The target is YdaF, a putative ribosomal N-acetyltransferase from Actinomycetes, and the sequence used here may be a single domain of it.

Target sequence: MTRASRKLIDWAFGVRGMHRVEWLASSANKRSVAVAERLGMTREGVLREAYPYRGKRHDEEIWAVLAPEWRKRQG

Its site includes a helix bearing A4, K7, L8, W11, A12 and R16, a loop with M18, and a strand running from H19 to S26. Nearby lie M1, N29, R31, S32 and Y51. The binder is a 93-residue minibinder.

Starting design: SVILQILVDDDDEDLGLAAVALLLGLDPSSIPKSVAKKAKKIRFEVVIYDPDTGEEERLEMDAEQLKYFLQNGGNIIIIKFPKNGIVIRFYDN

Predicted structure:
């Protein structure tokens, strides 16, 4: 997941010239949240009980990275 | 201002992300051939939404068709993995 996501973000900022990439995932999806962390994204918020799934409601986390931040990480 | 929403109808989020990476021509040598072969079979539901007019068009496409639209389309691109509860959003400058 992390390798493919890194390539996608590289494309968005480098080829398409986009400014911001967001990653939204349930707090219960620890694997997905960990990918956002490994990508160096910033957690901008937690939306309490925002994601309904199989009769339960889970928190949703909003992570993001900006083009200047990504560019700086690439050195 | 056009919004492209892409629904990935697969419960394997690694495979779905690999499919999008492959269709964008990103280094496929880093992806196993078995994964790449499966990724090419994924179908995408694409919603093209114009927020100014409220017009909406829904299309189903494979990876090659989607590549064409992604190259120059959409000021906002949204990729959803509904079976995994993951959303990735890309915002234009």
């Amino acid at each position: 997941m992390t390798r493919a996501s890194r390539k996608l973000i590289d494309w968005a900022f480098g080829v398409r010239g986009m400014h911001r990439v967001e990653w939204l995932a349930s707090s219960a999806n620890k694997r997905s949240v960990a990918v956002a962390e490994r990508l160096g994204m910033t957690r901008e918020g937690v939306l309490r009980e925002a994601y309904p799934y199989r009769g339960k409601r889970h928190d949703e986390e909003i992570w993001a990275v900006l083009a200047p931040e990504w560019r700086k990480r690439q050195g | 201002s056009v919004i492209l929403q892409i629904l990935v109808d697969d419960d394997d989020e690694d495979l779905g992300l690999a499919a999008v990476a492959l269709l964008l021509g990103l280094d496929p040598s880093s992806i196993p051939k078995s994964v790449a072969k499966k990724a090419k079979k994924i179908r995408f539901e694409v919603v093209i939404y114009d927020p100014d007019t409220g017009e909406e068009e829904r299309l189903e496409m494979d990876a090659e068709q989607l590549k064409y639209f992604l190259q120059n389309g959409g000021n906002i691109i949204i990729i959803k993995f509904p079976k995994n509860g993951i959303v990735i959003r890309f915002y234009d400058n």

The binder's first helix lies against the start of the target chain, its fifth strand pairs with the target's strand, and the backbone around the end of its third helix hydrogen-bonds to target R16. All structures and binding outcomes here are computed, with none measured. Each candidate carries two edits to the binder and is compared with the current lead, initially the starting design.

The first candidate, D27S with Y91K, is disfavored by the calculation. Position 27, in a loop, only grazes target K7 before and after. On the fifth strand, Y91 rests against target R20 and E22 and hydrogen-bonds to E22. Lysine keeps the backbone pairing and forms a salt bridge with E22, but brings positive charge close to R20, which may outweigh the new attraction.

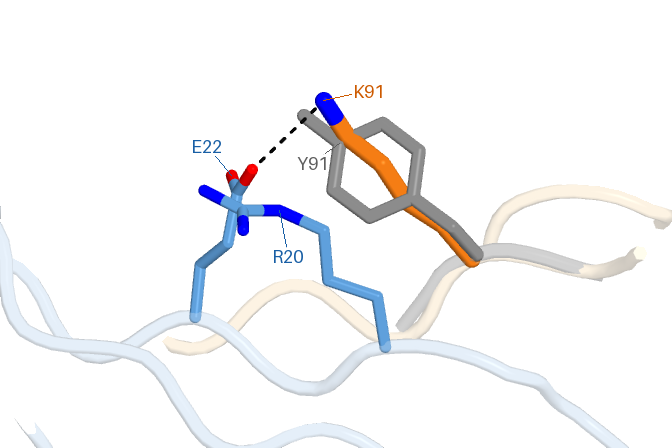
Y91K beside target R20 and E22, with the old side chain gray, the new one orange and target residues blue. Throughout, dashed lines are the polar contacts of just the one model drawn; the discussion ignores those that don't recur across predictions.

A21L with F90H gives a large predicted loss. In the lead, A21 on the first helix just reaches target A4 and L8, while F90 on the fifth strand sits among target L8, A12, M18 and V21. The candidate cannot be placed reliably, so its contacts are unknown. A polar histidine plausibly suits that nonpolar pocket poorly.

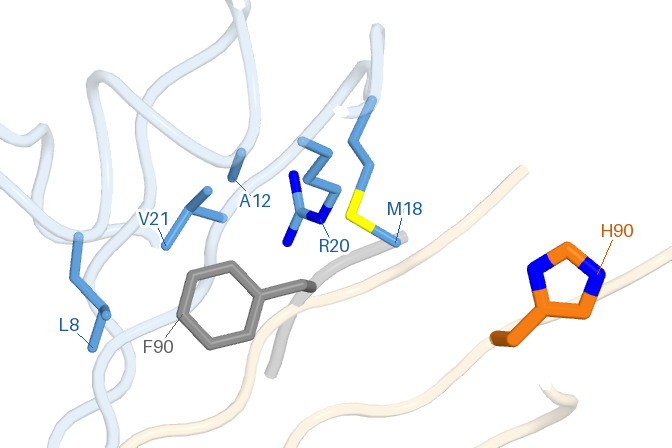
F90H laid onto the earlier design's pose, among target L8, A12, M18 and V21.

The pairing of L26V and R89Y is expected to make a weaker binder. In the loop after the first helix, valine keeps leucine's contact with target K7 but not L8. On the fifth strand, tyrosine lies against target E22 and L24 as arginine did, but cannot replace its salt bridge to E22. The missing charge pair is a likely contributor.

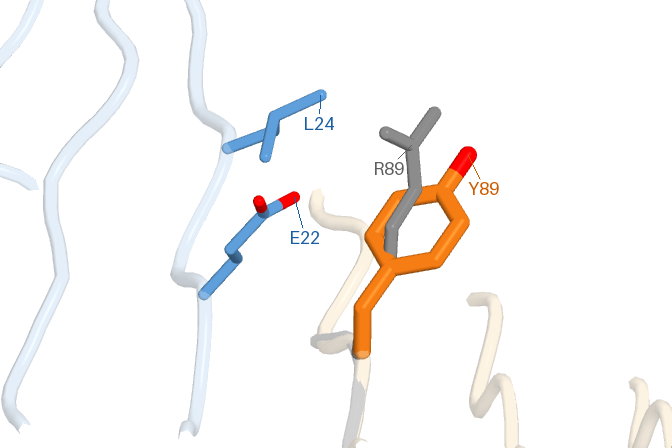
R89Y with target E22 and L24.

G85L and I86E, neighbors on the fifth strand, are computed to be unfavorable. Where glycine made only glancing contact, leucine meets target S26, Y51 and Y53 and adds a backbone hydrogen bond to S26. Glutamate replaces isoleucine's contact at target S32 with hydrogen bonds to both W23 and S32. These additions do not explain the loss, although partly burying a charge could cost more than the bonds repay.

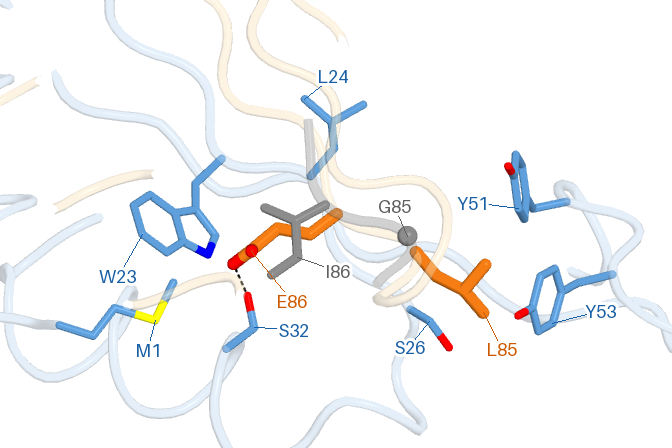
I86E and G85L with target W23, S26, S32, Y51 and Y53.

L24I with L26M leaves predicted binding about the same, and the lead stands. On the first helix, isoleucine retains leucine's contacts with target L8 and W11. Methionine at 26 keeps target K7 but loses L8, and binder S30 loses target R3. The valine candidate lost those contacts too, which strengthens the suspicion against R89Y.

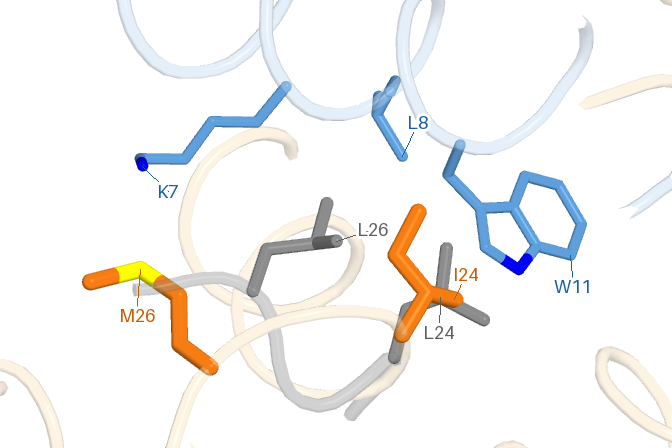
L24I and L26M with target K7, L8 and W11.

A21L with L26I is favored by the calculation. Leucine at 21 reaches target A4, K7 and L8, filling space that alanine left open. Isoleucine at 26 keeps K7 and L8 and adds target W11, though binder I77 loses W11. Fuller nonpolar coverage of the target helix probably explains the gain, and both edits pass into the new current lead. Since A21L is tolerated here, F90H becomes the likelier cause of the earlier large loss.

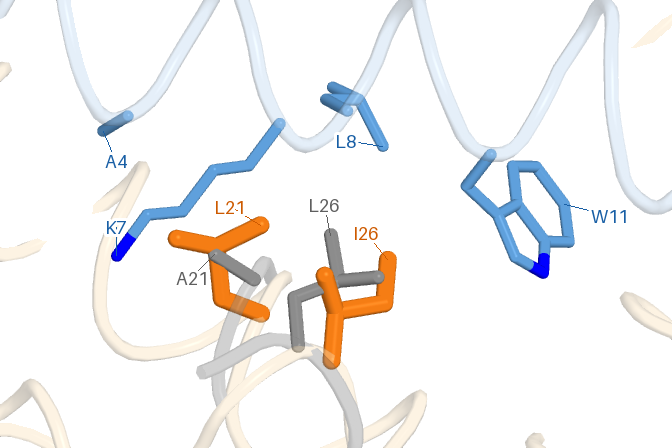
L26I and A21L with target A4, K7, L8 and W11.

Combining L22Y and I86F brings a predicted loss. Position 22, on the first helix, has no lasting target contact in either form. Phenylalanine at 86 keeps target W23 and S32 and also reaches M1, while binder D14 and L17 lose M1. Binder E13 trades the salt bridge it has in this lead, to target R31, for hydrogen bonds to N29 and S32. The larger ring may be crowding the first helix out of position.

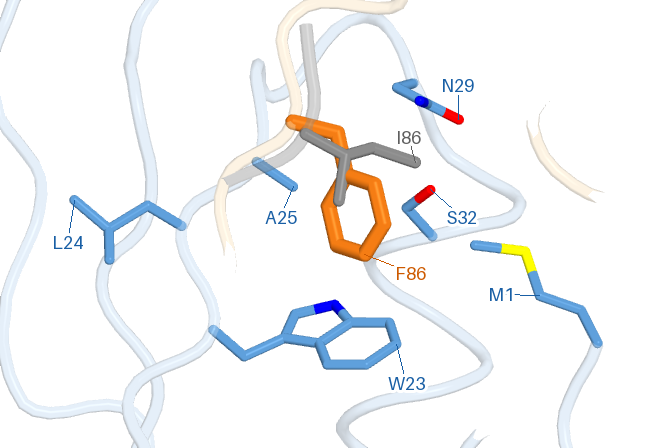
I86F with target M1, W23, N29 and S32.

N72R with G74F is strongly disfavored by the calculation. Position 72, on the third helix, stays clear of the target. G74 in the following loop loses its backbone hydrogen bond to target R16 on becoming phenylalanine, and so do binder L70 and G73. Glycine allows backbone angles that other residues resist, so the substitution may reshape the whole turn that holds R16.

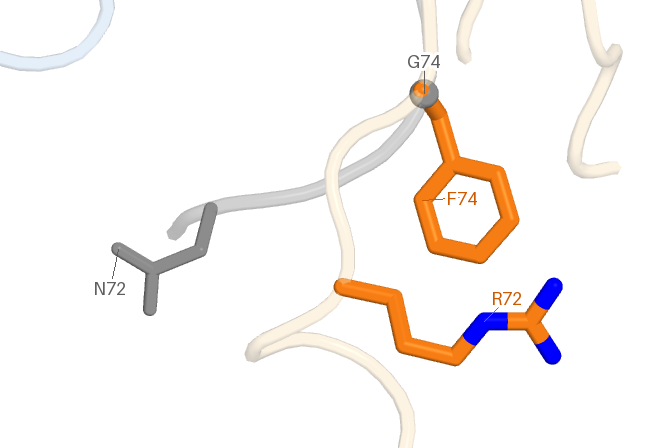
G74F and N72R, with no target residue close enough to be drawn.

D27K with F90M is expected to weaken binding. In the current lead, D27 forms a salt bridge with target K7, whereas lysine offers only a backbone hydrogen bond. Methionine at 90 still touches target L8, A12, M18 and V21, but a flexible chain may fill the pocket less well than a flat ring. Either edit could account for the result.

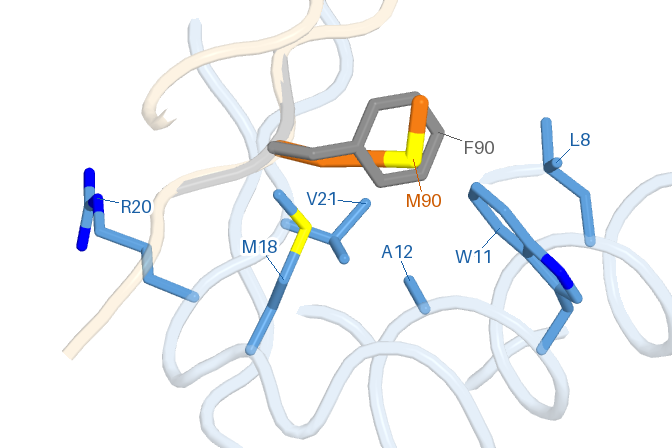
F90M among target L8, A12, M18 and V21.

E13P with D92K yields a predicted gain, and both edits are carried into the current lead. Proline keeps the contact with target M1 but gives up the salt bridge to R31. It may stabilize the start of the first helix, where proline often fits well. In the terminal loop, aspartate only brushed target G17, M18 and H19, while lysine settles against M18, presumably through its long hydrocarbon stem. The two contributions cannot be separated.

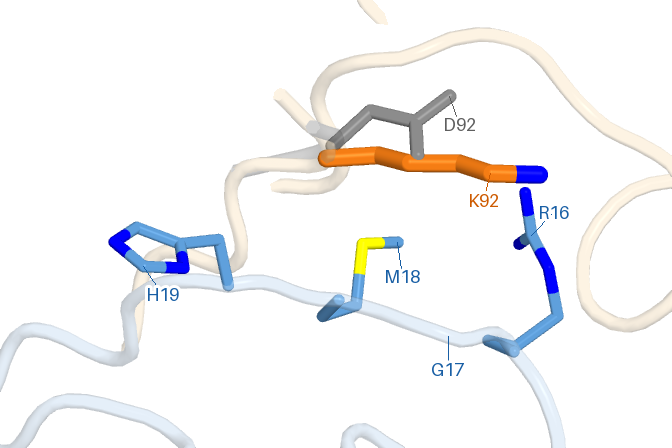
D92K with target R16, G17, M18 and H19.

D14E and L24Q, both on the first helix, are computed to be highly unfavorable. Glutamate keeps the hydrogen bond to the backbone of target M1, but loses aspartate's close fit against M1 and its salt bridge to R31. The charge is unchanged, so length may matter here. Glutamine at 24 still touches target W11 and adds a hydrogen bond, yet puts a polar group on a surface that probably prefers leucine.

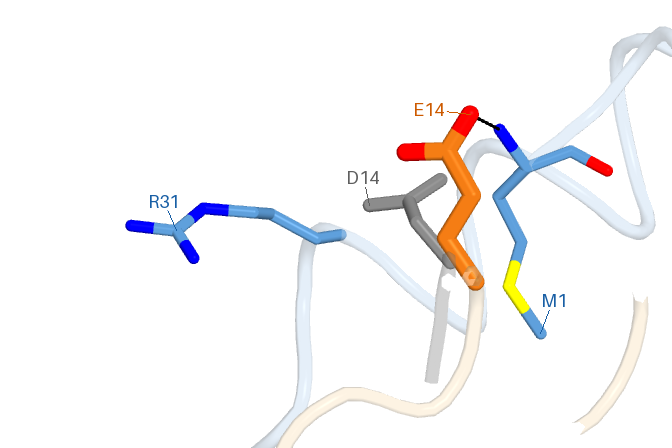
D14E with target M1 and R31.

For G85D with Y91F, the calculation shows essentially no change, and neither edit is kept. Aspartate gains contact with target Y51 but approaches the like charge of target E60, effects that may cancel. Phenylalanine keeps the strand pairing and lies against target R20 and E22. The tyrosine's hydrogen bond to E22 therefore appears dispensable.

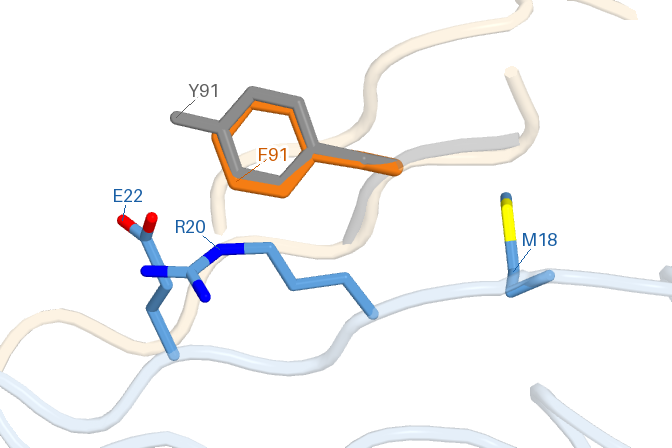
Y91F with target M18, R20 and E22.

L17E with F90W is expected to be a much weaker binder. L17, on the first helix, covers target M1 and A4 in the lead, and F90 occupies the nonpolar pocket. No dependable arrangement of the complex emerges for this candidate. A charge on the nonpolar helix face and an oversized ring in the pocket are both plausible causes.

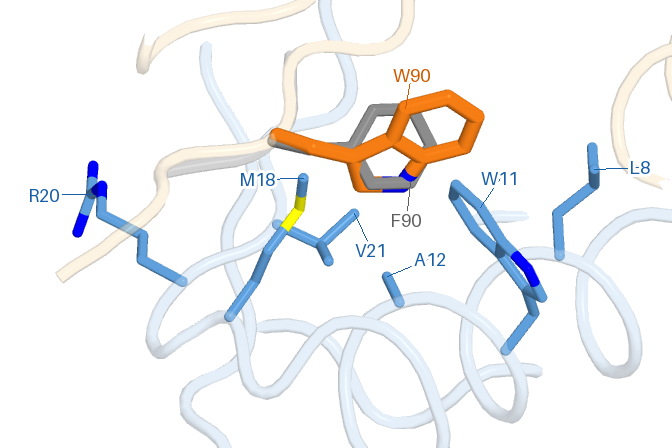
F90W with target L8, A12, M18 and V21.

G73I with I86T is computed to be roughly neutral, so the lead is unchanged. Isoleucine at 73 preserves the backbone hydrogen bond to target R16, suggesting that this position does not need glycine. Threonine at 86 keeps target W23 and hydrogen-bonds to S32. Being compact, branched and uncharged, it may fit where glutamate and phenylalanine fit less well.

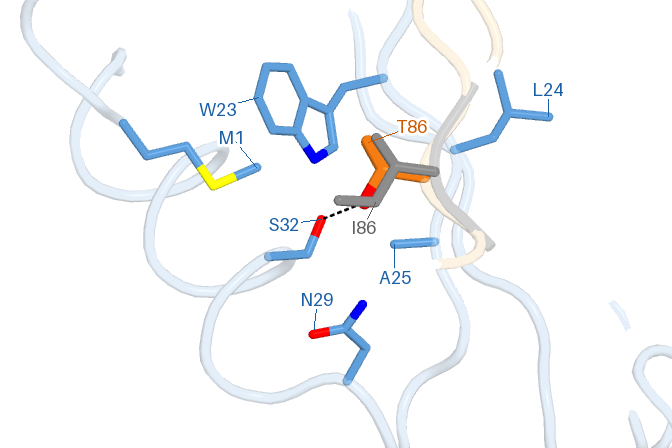
I86T with target W23, N29 and S32.

The calculation disfavors D14F with G73N. Asparagine maintains the backbone bond to target R16. Phenylalanine at 14 touches target M1, but loses both the hydrogen bond to its backbone and the salt bridge to R31, and binder L17 shifts from target M1 to S5. As with D14E, the loss coincides with a broken link to R31.

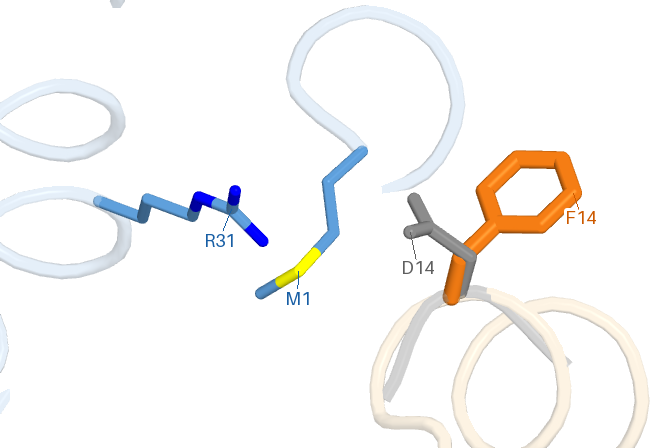
D14F with target M1 and R31.

A large predicted loss follows L21I with F90Y. Isoleucine at 21 retains target A4 and K7 but no longer reaches L8, and binder I26 and D27 lose close contact with K7. Tyrosine meets the same pocket residues as phenylalanine, while bringing a hydroxyl into nonpolar surroundings. Poorer helix contact and a buried polar group may both contribute.

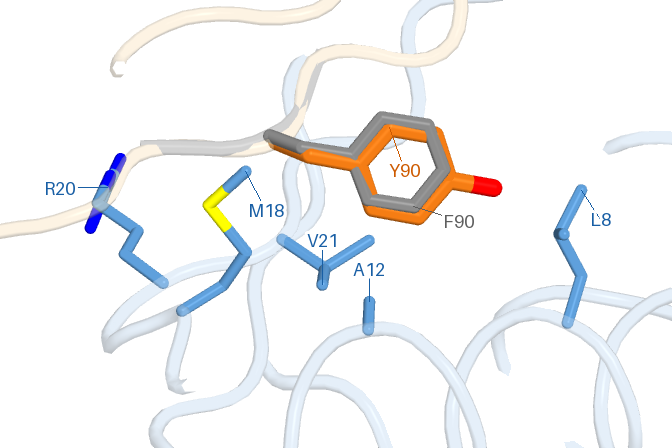
F90Y among target L8, A12, M18 and V21.

I26N with L70T is computed to be markedly unfavorable. Threonine on the third helix keeps the backbone bond to target R16, though a change inside the binder's fold cannot be excluded. Asparagine at 26 only skims target K7 and W11, which isoleucine covered, and neighboring binder D27 loses its salt bridge to K7. A nonpolar residue at 26 seems to help seat this loop.

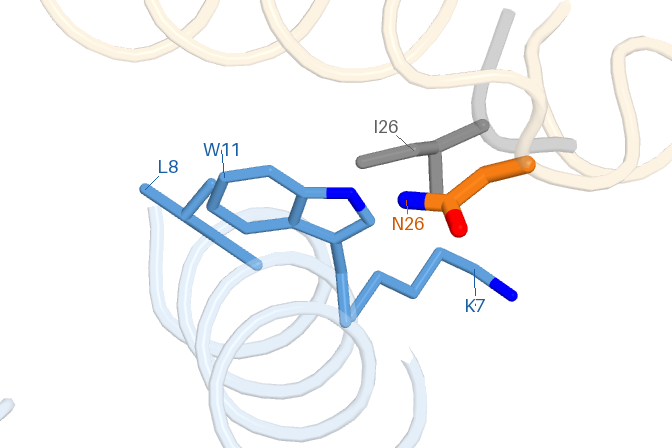
I26N with target K7, L8 and W11.

G73K with K92V is expected to bind more weakly. Lysine at 73 keeps the backbone bond to target R16, and valine at 92 still touches target M18, so the contacts give no clear explanation. Positive charge near R16, or a shorter reach over M18, could be responsible.

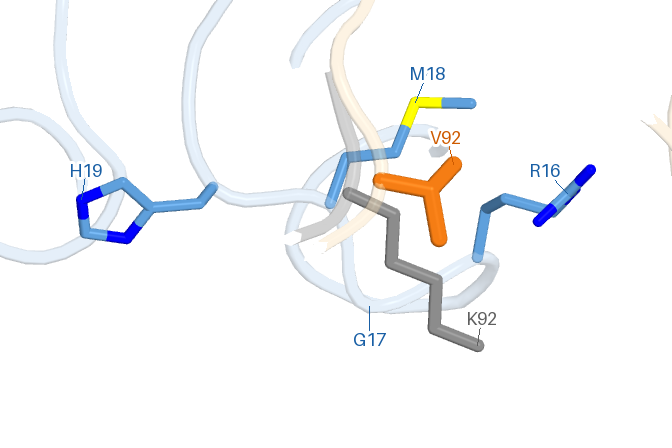
K92V with target R16, G17, M18 and H19.

Y91I with N93F makes little predicted difference and is not adopted. Isoleucine preserves the backbone pairing with target H19 and R20 and the contacts with R20 and E22, so position 91 apparently needs no aromatic ring. At the chain's end, phenylalanine just grazes H19, where asparagine had no persistent contact.

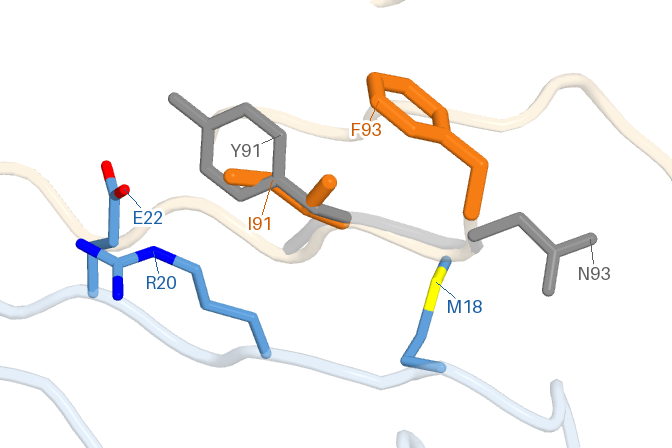
Y91I and N93F with target M18, R20 and E22.

The best design overall carries E13P, A21L, L26I and D92K. It is expected to be a much stronger binder than the starting design, and its interface is predicted with confidence.

Final design: SVILQILVDDDDPDLGLAAVLLLLGIDPSSIPKSVAKKAKKIRFEVVIYDPDTGEEERLEMDAEQLKYFLQNGGNIIIIKFPKNGIVIRFYKN

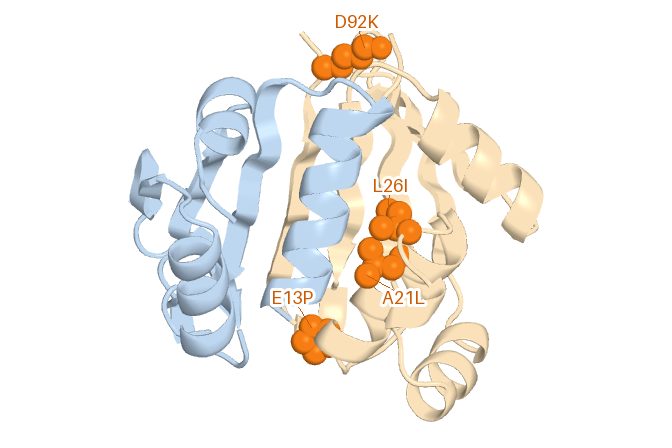
The final complex, with the target pale blue, the binder pale orange and the side chains that differ from the start as orange spheres.

Because the edits come in pairs, preferences at single positions remain inferences. The predictions favor a binder that pairs its backbone with the target's strand through positions 87, 89 and 91, and places phenylalanine at 90 in the pocket of target L8, A12, M18 and V21. Every candidate replacing that phenylalanine is disfavored, especially those with a polar or larger ring. Along the target helix, they favor nonpolar side chains at binder 17, 21, 24 and 26, with leucine at 21 and isoleucine at 26 the best combination tried.

Around this core, the predictions favor binder D14 facing target R31, D27 facing K7 and R89 facing E22, with G74 preserving the turn that holds R16. Proline at 13 and lysine at 92 are favored together. Position 86 suits a compact, uncharged side chain, and 91 accepts tyrosine, phenylalanine or isoleucine. The changes to avoid, on these predictions, are polar groups on the nonpolar helix face, bulk at 74 or 86, and positive charge at 91 beside target R20.